# Reading a minibinder interface, mutant by mutant

The target is the phage gp6-like head-tail connector protein.

Target sequence: MIVTLNEAKKYLRVDHDDDDTIIRKFIRAAETLCEGTLRKAVEPVPINKVAALFAVAYLYEHRESADMDELTRMLRYILATEREVAF

Starting minibinder: SKDNVEAYKLVIDYIDYLLKKNEGGIKKIKNPKSKKAAEKRLKEIEDAFEAVVESDIKDYMKMIYAYVNLFKRIRELIEQLKAAEKEDRAAAQ

Folding the sequences together gives this model.
């Protein structure tokens, strides 16, 4: 995993442990979405961490009401700069 | 604001890296009109970046959307630089 629980909690401004389990689930989901966007394994480089953290924040804020098309567009904008370098 | 800088340090550092990388690319453009256009676009992105960093928006989703828009504009600049490089290569033939 390219994002730790503590990194995600800092980004979300969460300073308690009550949501640790669901945040871990969002981290795994965020990494899966990034893999889908990159069409390859998510390497631990800064832009991939940024994309994953933004995805976690989006999922944490929206939960069941998440617009997955909107989230995918966000990730494409972020990851396009890294995809260009990789390809 | 200080709160924005602390919360989004990773994003800010990476955008700063991207802007510096593209500044280097702009210096390599030979066509004067293309170079000036890219310099103008970079300056506009830098100004927007500073405005987002200095903002006091409390809603983290609004801040995320603001940073996503900066990534979009940087991607557009990268495509502009690629086009300028292609034009310079063609002119050299």
């Amino acid at each position: 995993m390219i994002v730790t629980l503590n990194e995600a909690k800092k980004y979300l401004r969460v300073d308690h442990d009550d949501d640790d389990t669901i945040i871990r689930k969002f981290i795994r989901a965020a990494e899966t979405l990034c893999e889908g966007t990159l069409r390859k394994a998510v390497e631990p480089v800064p832009i991939n961490k940024v994309a994953a953290l933004f995805a976690v924040a989006y999922l944490y804020e929206h939960r069941e009401s998440a617009d997955m098309d909107e989230l995918t567009r966000m990730l494409r904008y972020i990851l396009a700069t890294e995809r260009e370098v990789a390809f | 604001s200080k709160d924005n800088v602390e919360a989004y340090k990773l994003v800010i550092d990476y955008i700063d890296y991207l802007l510096k990388k593209n500044e280097g690319g702009i210096k390599k453009i030979k066509n004067p009109k293309s170079k000036k256009a890219a310099e103008k676009r970079l300056k506009e992105i830098e100004d927007a970046f500073e405005a987002v960093v200095e903002s006091d928006i409390k809603d983290y989703m609004k801040m995320i959307y603001a940073y996503v828009n900066l990534f979009k504009r940087i991607r557009e600049l990268i495509e502009q630089l690629k086009a300028a490089e292609k034009e310079d290569r063609a002119a050299a033939q």

No binding has been measured; every structure and outcome here is a computed prediction.

## Binder helices 1 and 3 near target Y77 and T81

The first mutant, K72→V, is predicted to bind less tightly than the starting design, which remains the current lead. K72, on binder helix 3, lies against target Y77. Valine may be too short to replace lysine's long hydrocarbon stem against that ring, but the mutant cannot be placed reliably on the target, so its contacts are unknown.

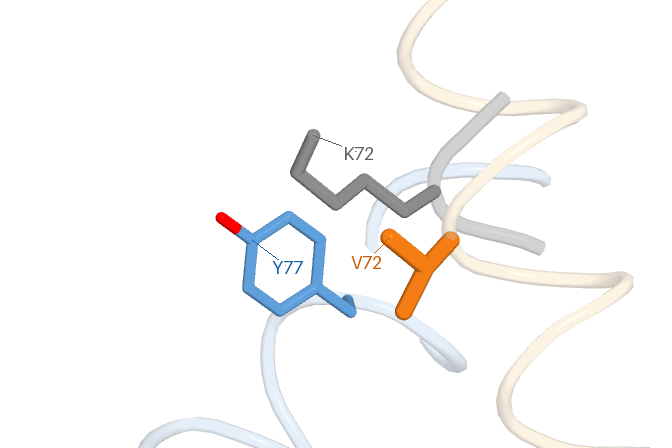
K72→V beside target Y77, with the old side chain in gray, the new one in orange and the target in blue. Here and below, any dashes link polar atoms that lie close in one sampled model; the text counts only contacts that most of the models share.

In the computational screen, L18→S leaves predicted binding about unchanged, and the current lead stays. L18, on binder helix 1, only grazes target T81, and serine makes no lasting contact. So marginal a contact apparently contributes little.

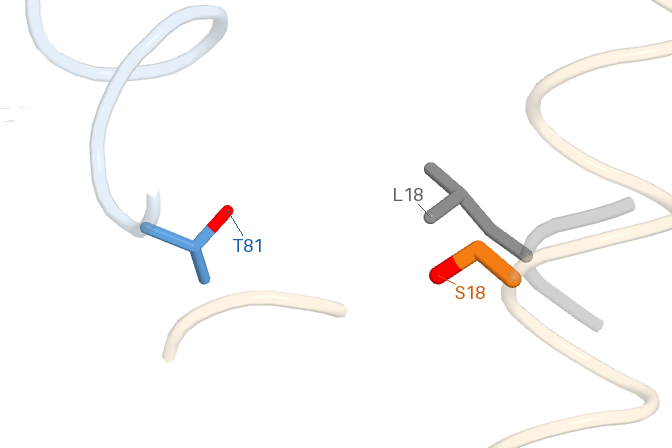
L18→S beside target T81.

All told, the G25→Y/R75→S mutant is predicted to bind far more strongly, and it becomes the current lead. On binder helix 1, G25 has no stable partner, whereas tyrosine hydrogen-bonds to target E84 and rests against V85 and F87 in the target's terminal loop. On helix 3, R75 lies against target Y77 and A80, while serine only brushes these, T81 and R83.

Nearby, binder K28 and I29 meet target F87, and the salt bridge to target E84 passes from binder K82 to K21. Engaging more of the loop plausibly explains the gain, though this mutant cannot divide the credit between its substitutions.

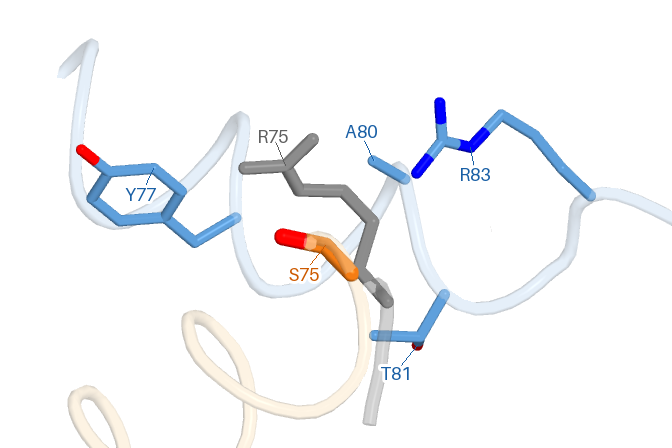
R75→S with target Y77, A80, T81 and R83.

The K72→E mutant is expected to bind less tightly than the current lead and is set aside. Glutamate still lies against target Y77, and binder S75 even gains a hydrogen bond to target R83, so the contacts do not explain the loss. Both replacements at 72 remove a positive charge, which may matter on this acidic target.

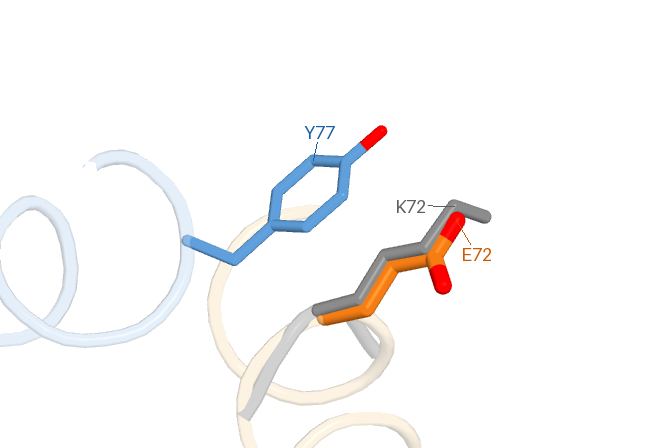
K72→E beside target Y77.

## The hydrophobic center and its flanks

In the screen, L10→P is predicted to weaken binding, so leucine stays. L10, on binder helix 1, sits against target K49 and V50, while proline scarcely reaches V50. Binder Y65 gains a hydrogen bond to target E70, but binder M61 and F71 lose target A57 and I47, respectively. Proline cannot donate a backbone hydrogen bond, and a disturbed helix could account for such scattered changes.

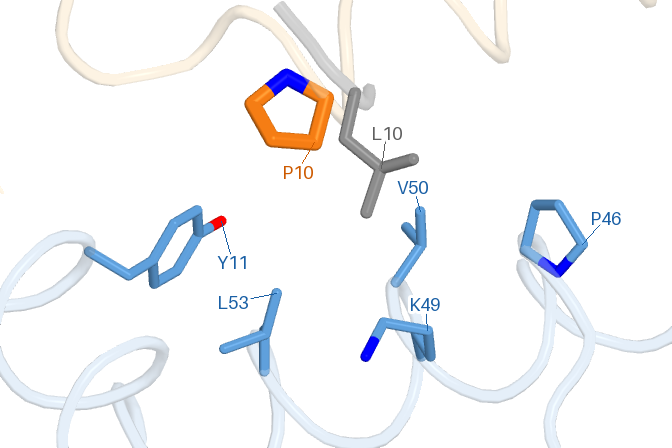
L10→P with target Y11, P46, K49, V50 and L53.

Overall, the Y25→E mutant binds more weakly in the prediction and is dropped. Glutamate keeps none of the tyrosine's contacts with target E84, V85 and F87. Binder K21 also loses its salt bridge to target E84, and binder K28 and I29 let go of target F87. Since S75 is still present, this suggests that Y25 anchors the loop, although repulsion between the new glutamate and target E84 may add to the loss.

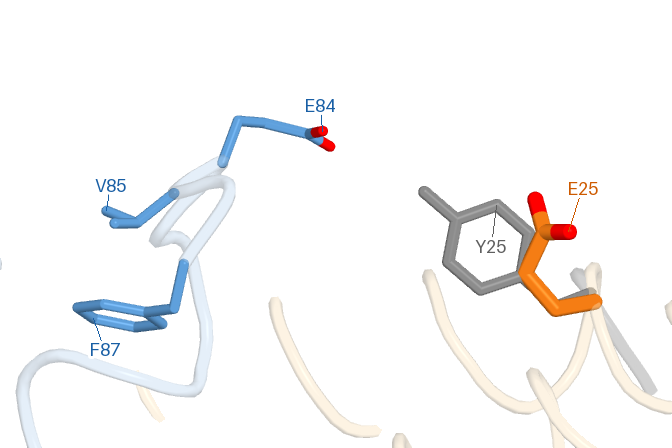
Y25→E with target E84, V85 and F87.

The Y65→S mutant is modelled as binding less tightly than the current lead, which keeps its tyrosine. Y65, on binder helix 3, only skims target Y58, H62 and E70, and serine has no persistent contact. Such light contacts hardly explain the result; the ring may also shelter the interface edge or support the helix better than serine does.

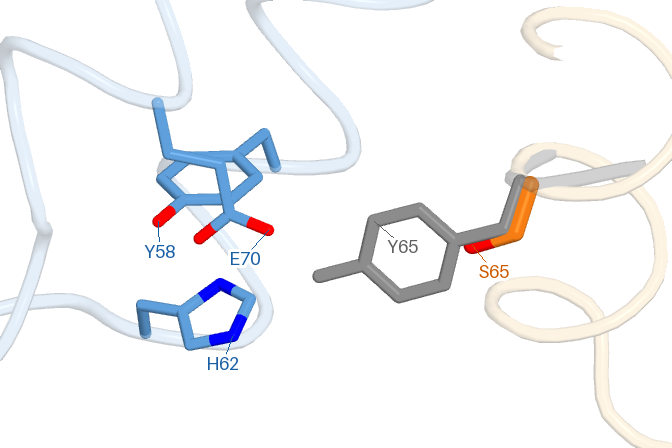
Y65→S with target Y58, H62 and E70.

The screen predicts that I78→L leaves binding about the same, and isoleucine is retained. On binder helix 3, I78 touches target T81 and R83, while leucine keeps only T81. Target V85 meanwhile trades binder L81 for binder E85. Two hydrophobic side chains of equal size seem to serve similarly here.

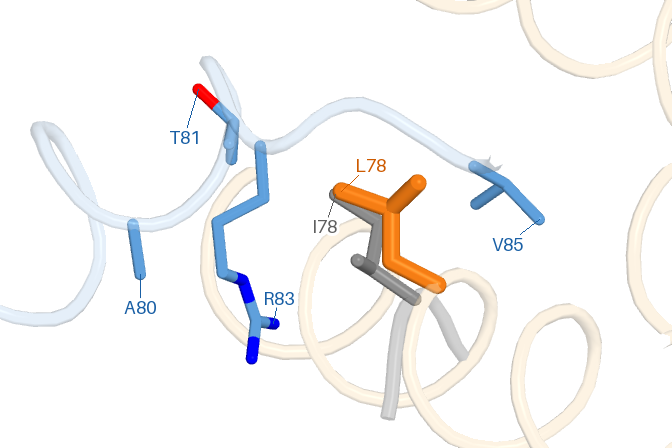
Binder I78→L with target A80, T81, R83 and V85.

Taken together, L10→P/F71→R gives far weaker predicted binding and is not kept. F71, on binder helix 3, nestles among target I47, V50, I78 and T81. Arginine instead hydrogen-bonds to the backbone of target Y77, I78 and A80. Proline touches target P46 and V50 in place of K49 and V50, and binder V11, Y14 and L18 lose target F54, P46 and T81, respectively.

L10→P alone costs less, so the arginine probably adds to the damage. Hydrogen bonds appear to be poor compensation for removing a ring from a largely nonpolar patch.

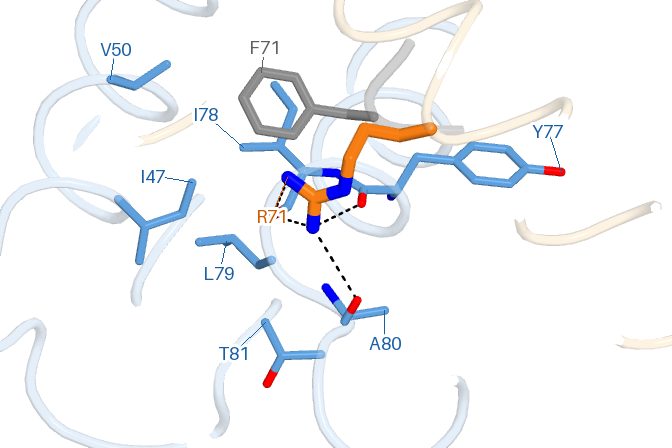
F71→R with target I47, V50 and Y77 through T81.

## Around target Y11 and F54

The Y8→N mutant is predicted to bind more tightly than the current lead and takes its place. On binder helix 1, Y8 rests against target Y11. Asparagine preserves that contact and adds a hydrogen bond, while binder I64 reaches target Y11 and binder F71 reaches target Y77. The small amide may offer a polar partner while letting the helices settle closer.

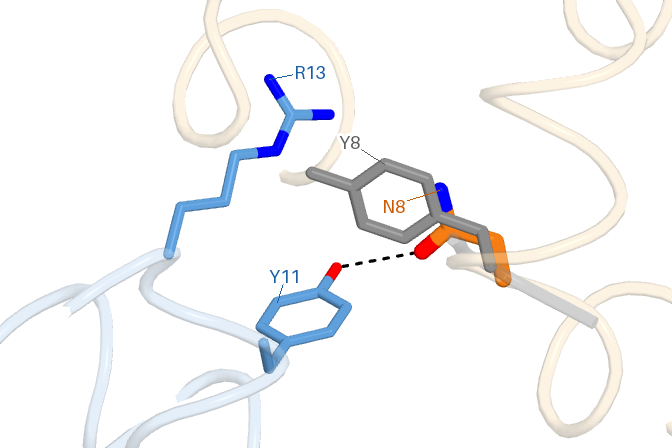
Y8→N with target Y11 and R13.

In the screen, N8→F/V11→T makes little difference to predicted binding, and the current lead stands. Phenylalanine touches target Y11 without the hydrogen bond. Threonine, similar in shape to valine, keeps binder helix 1 in contact with target V50 and F54.

Elsewhere, binder Y14 gains a hydrogen bond to target E82, and binder Y60 switches its hydrogen bond from target E61 to the backbone of target Y11. Binder L10 and F71 lose target P46 and I47. Gains and losses may cancel, so neither substitution is shown to be neutral alone.

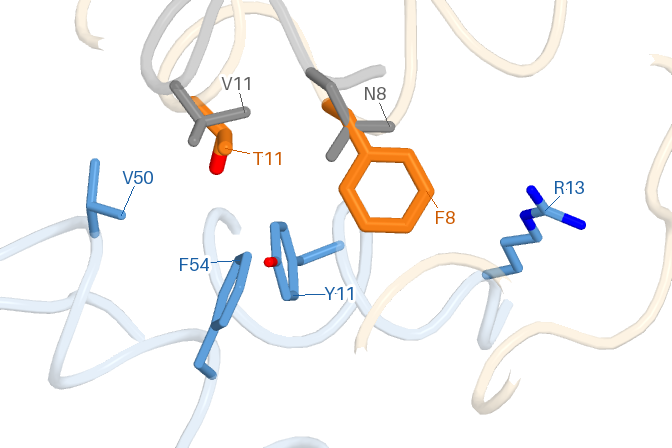
N8→F/V11→T with target Y11, R13, V50 and F54.

On balance, the V68→M mutant is expected to bind more weakly, and valine stays. Both side chains reach from binder helix 3 to target F54 and M74. Binder Y14 and Y60 change hydrogen bonds as in the previous mutant, and binder M63 meets target R13, but binder N8 loses its hydrogen bond to target Y11 and binder L10 leaves target P46. The longer methionine may nudge the binder out of its fit.

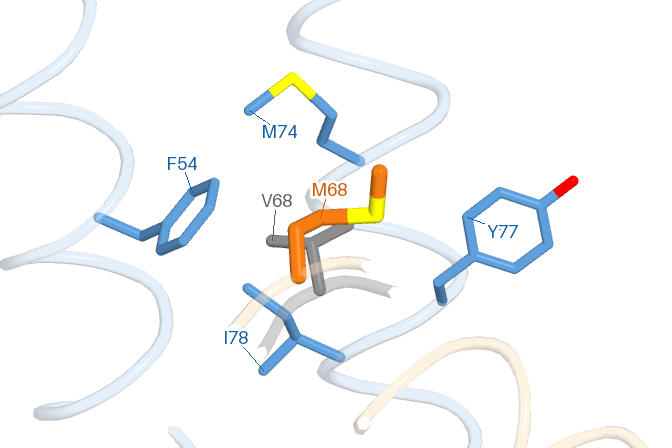
V68→M with target F54, M74, Y77 and I78.

The N8→Y/V11→W mutant is computed to bind far less tightly than the current lead and is discarded. Tyrosine touches target Y11 but gives up the hydrogen bond. Tryptophan keeps valine's partners, target V50 and F54, and adds target Y11 and L53. Although binder Y65 and V68 gain contacts, binder Y60 and M61 lose target A57 and Y58, and binder Y25 loses a hydrogen bond to the backbone of target V85.

Reversing Y8→N presumably explains part of the drop. Its size suggests that tryptophan also wedges the surfaces apart, even while touching more residues.

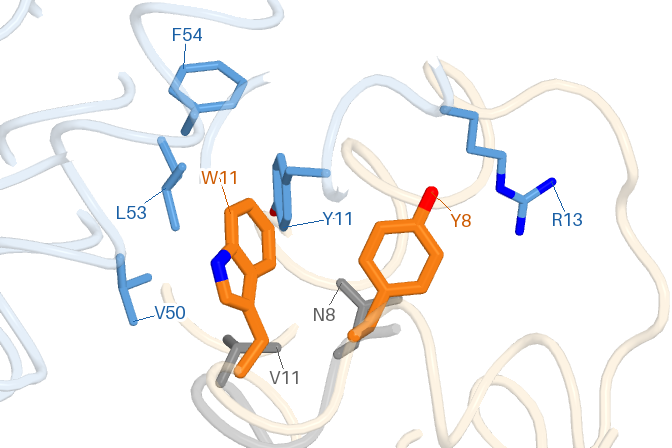
N8→Y/V11→W with target Y11, R13, V50, L53 and F54.

## Binder helix 3 and the target's terminal loop

The screen predicts that K82→Q strengthens binding, and this mutant becomes the current lead. Binder K82 touches target V85 but holds its positive charge close to target R83. Glutamine keeps the V85 contact and hydrogen-bonds to the backbone of target E84. A neutral amide probably helps both by relieving repulsion and by pairing with exposed loop backbone.

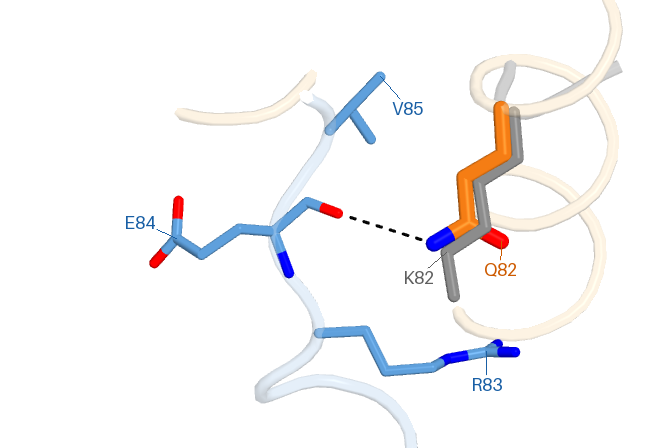
K82→Q with target R83, E84 and V85.

All told, the Y65→T/E79→Y mutant binds more weakly in the model and is not carried forward. Threonine loses Y65's glancing contacts with target Y58, H62, E70 and M74. Binder E79 forms a salt bridge with target R83, which tyrosine replaces with a hydrogen bond and packing. Binder L10 also loses target P46. Either substitution could be responsible, since a charge pair is gone and a small residue at 65 has already fared poorly.

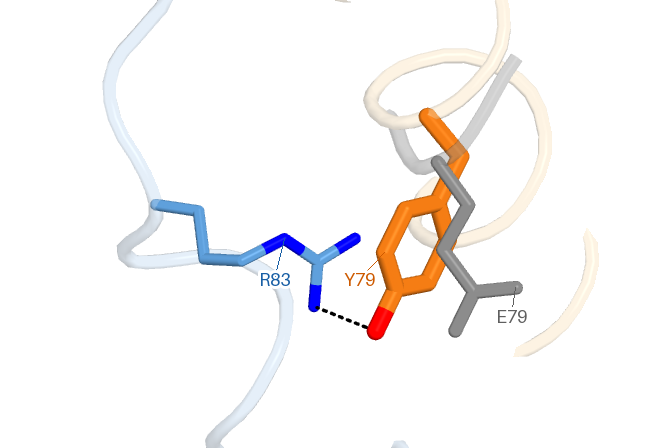
E79→Y beside target R83.

The I74→L mutant is predicted to bind about as tightly as the current lead, which is unchanged. Binder I74 sits against target T81, and leucine only brushes it. The closeness of this contact seems to matter little.

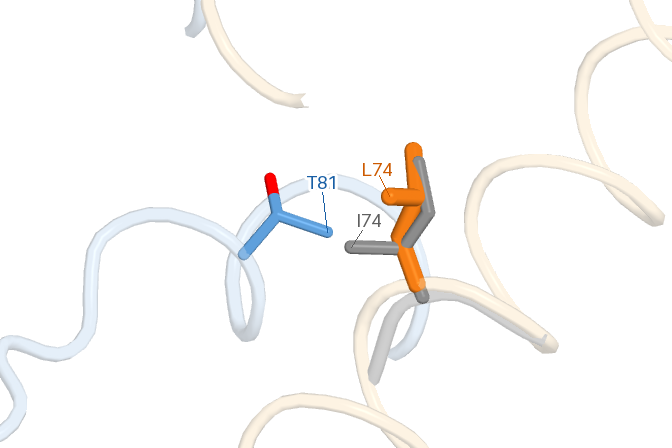
I74→L beside target T81.

## From target R13 to M74

In the screen, A7→R is predicted to strengthen binding, and it joins the current lead. A7, on binder helix 1, hardly reaches target Y11. Arginine lies along target Y11 and R13 and hydrogen-bonds to the Y11 backbone. Binder D3 gains a salt bridge to target R13 and binder Y60 meets target Y11, while binder L10 leaves target K49 and binder K58 loses a backbone hydrogen bond with R13.

The arginine sits near a like charge on target R13, but its new contacts and the nearby aspartate apparently outweigh the repulsion.

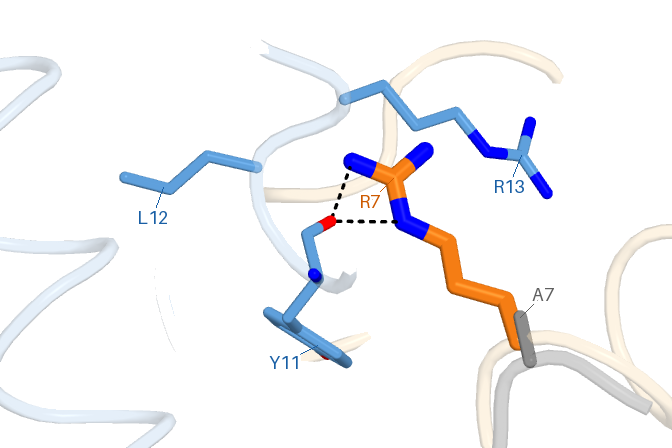
A7→R with target Y11, L12 and R13.

Overall, the Y60→H/V68→W mutant is expected to bind more weakly, and neither substitution is kept. On binder helix 3, Y60 touches target Y11, L12, A57 and E61 and hydrogen-bonds to E61; histidine touches and hydrogen-bonds to Y11 alone. Tryptophan keeps target M74 and Y77 and bonds to the M74 backbone, but loses F54.

Binder M61 and Y65 gain target H62 and E70, while binder N8 and I64 lose packing against target Y11 and M61 leaves target A57. Central packing seems to be traded for edge contacts, though the two substitutions cannot be separated.

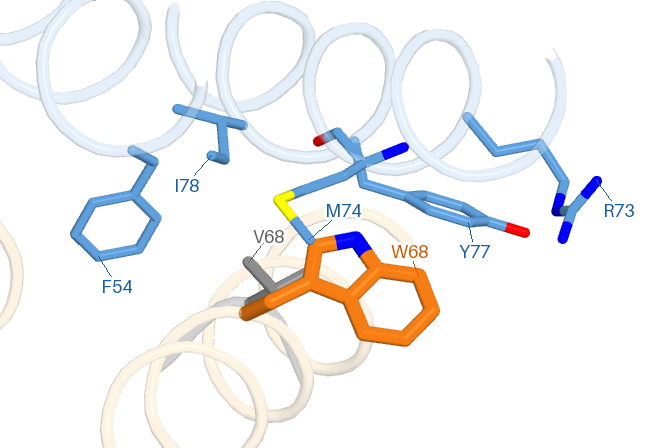
V68→W with target F54, R73, M74, Y77 and I78.

## The interface as a whole

The best design overall carries A7→R/Y8→N/G25→Y/R75→S/K82→Q. It is predicted to bind far more strongly than the start, with a confidently modelled interface.

Final sequence: SKDNVERNKLVIDYIDYLLKKNEGYIKKIKNPKSKKAAEKRLKEIEDAFEAVVESDIKDYMKMIYAYVNLFKRISELIEQLQAAEKEDRAAAQ

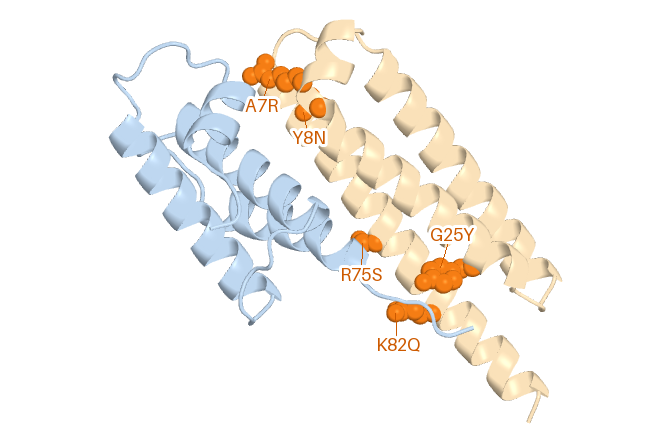
The final complex, with the target in pale blue, the binder in pale orange and side chains that differ from the start as orange spheres.

The predictions favor a closely fitted hydrophobic center, where binder L10, V11, I64, Y67, V68 and F71 cover the target surface around V50, F54, M74 and I78. They prefer compact side chains at binder positions 11 and 68 and an aromatic ring at 71. Beside this center, they support keeping lysine at 72, tyrosine at 65 and, less certainly, tyrosine at 60. Binder positions 74 and 78 tolerate leucine, and 18 tolerates serine in the starting design.

At the target's terminal loop, they favor tyrosine at binder position 25 against target E84, V85 and F87, and a neutral amide at binder position 82. Binder K21 and E79 supply complementary charges, while the separate value of S75 is untested. Near target Y11 and R13, they favor hydrogen-bonding side chains, with a long arginine at binder position 7 and a small asparagine at 8.

The predictions argue against proline within binder helix 1, added bulk at 11 or 68, arginine at 71, and glutamate at 25 or 72. A new contact is worth having only if the rest of the interface does not pay more for it.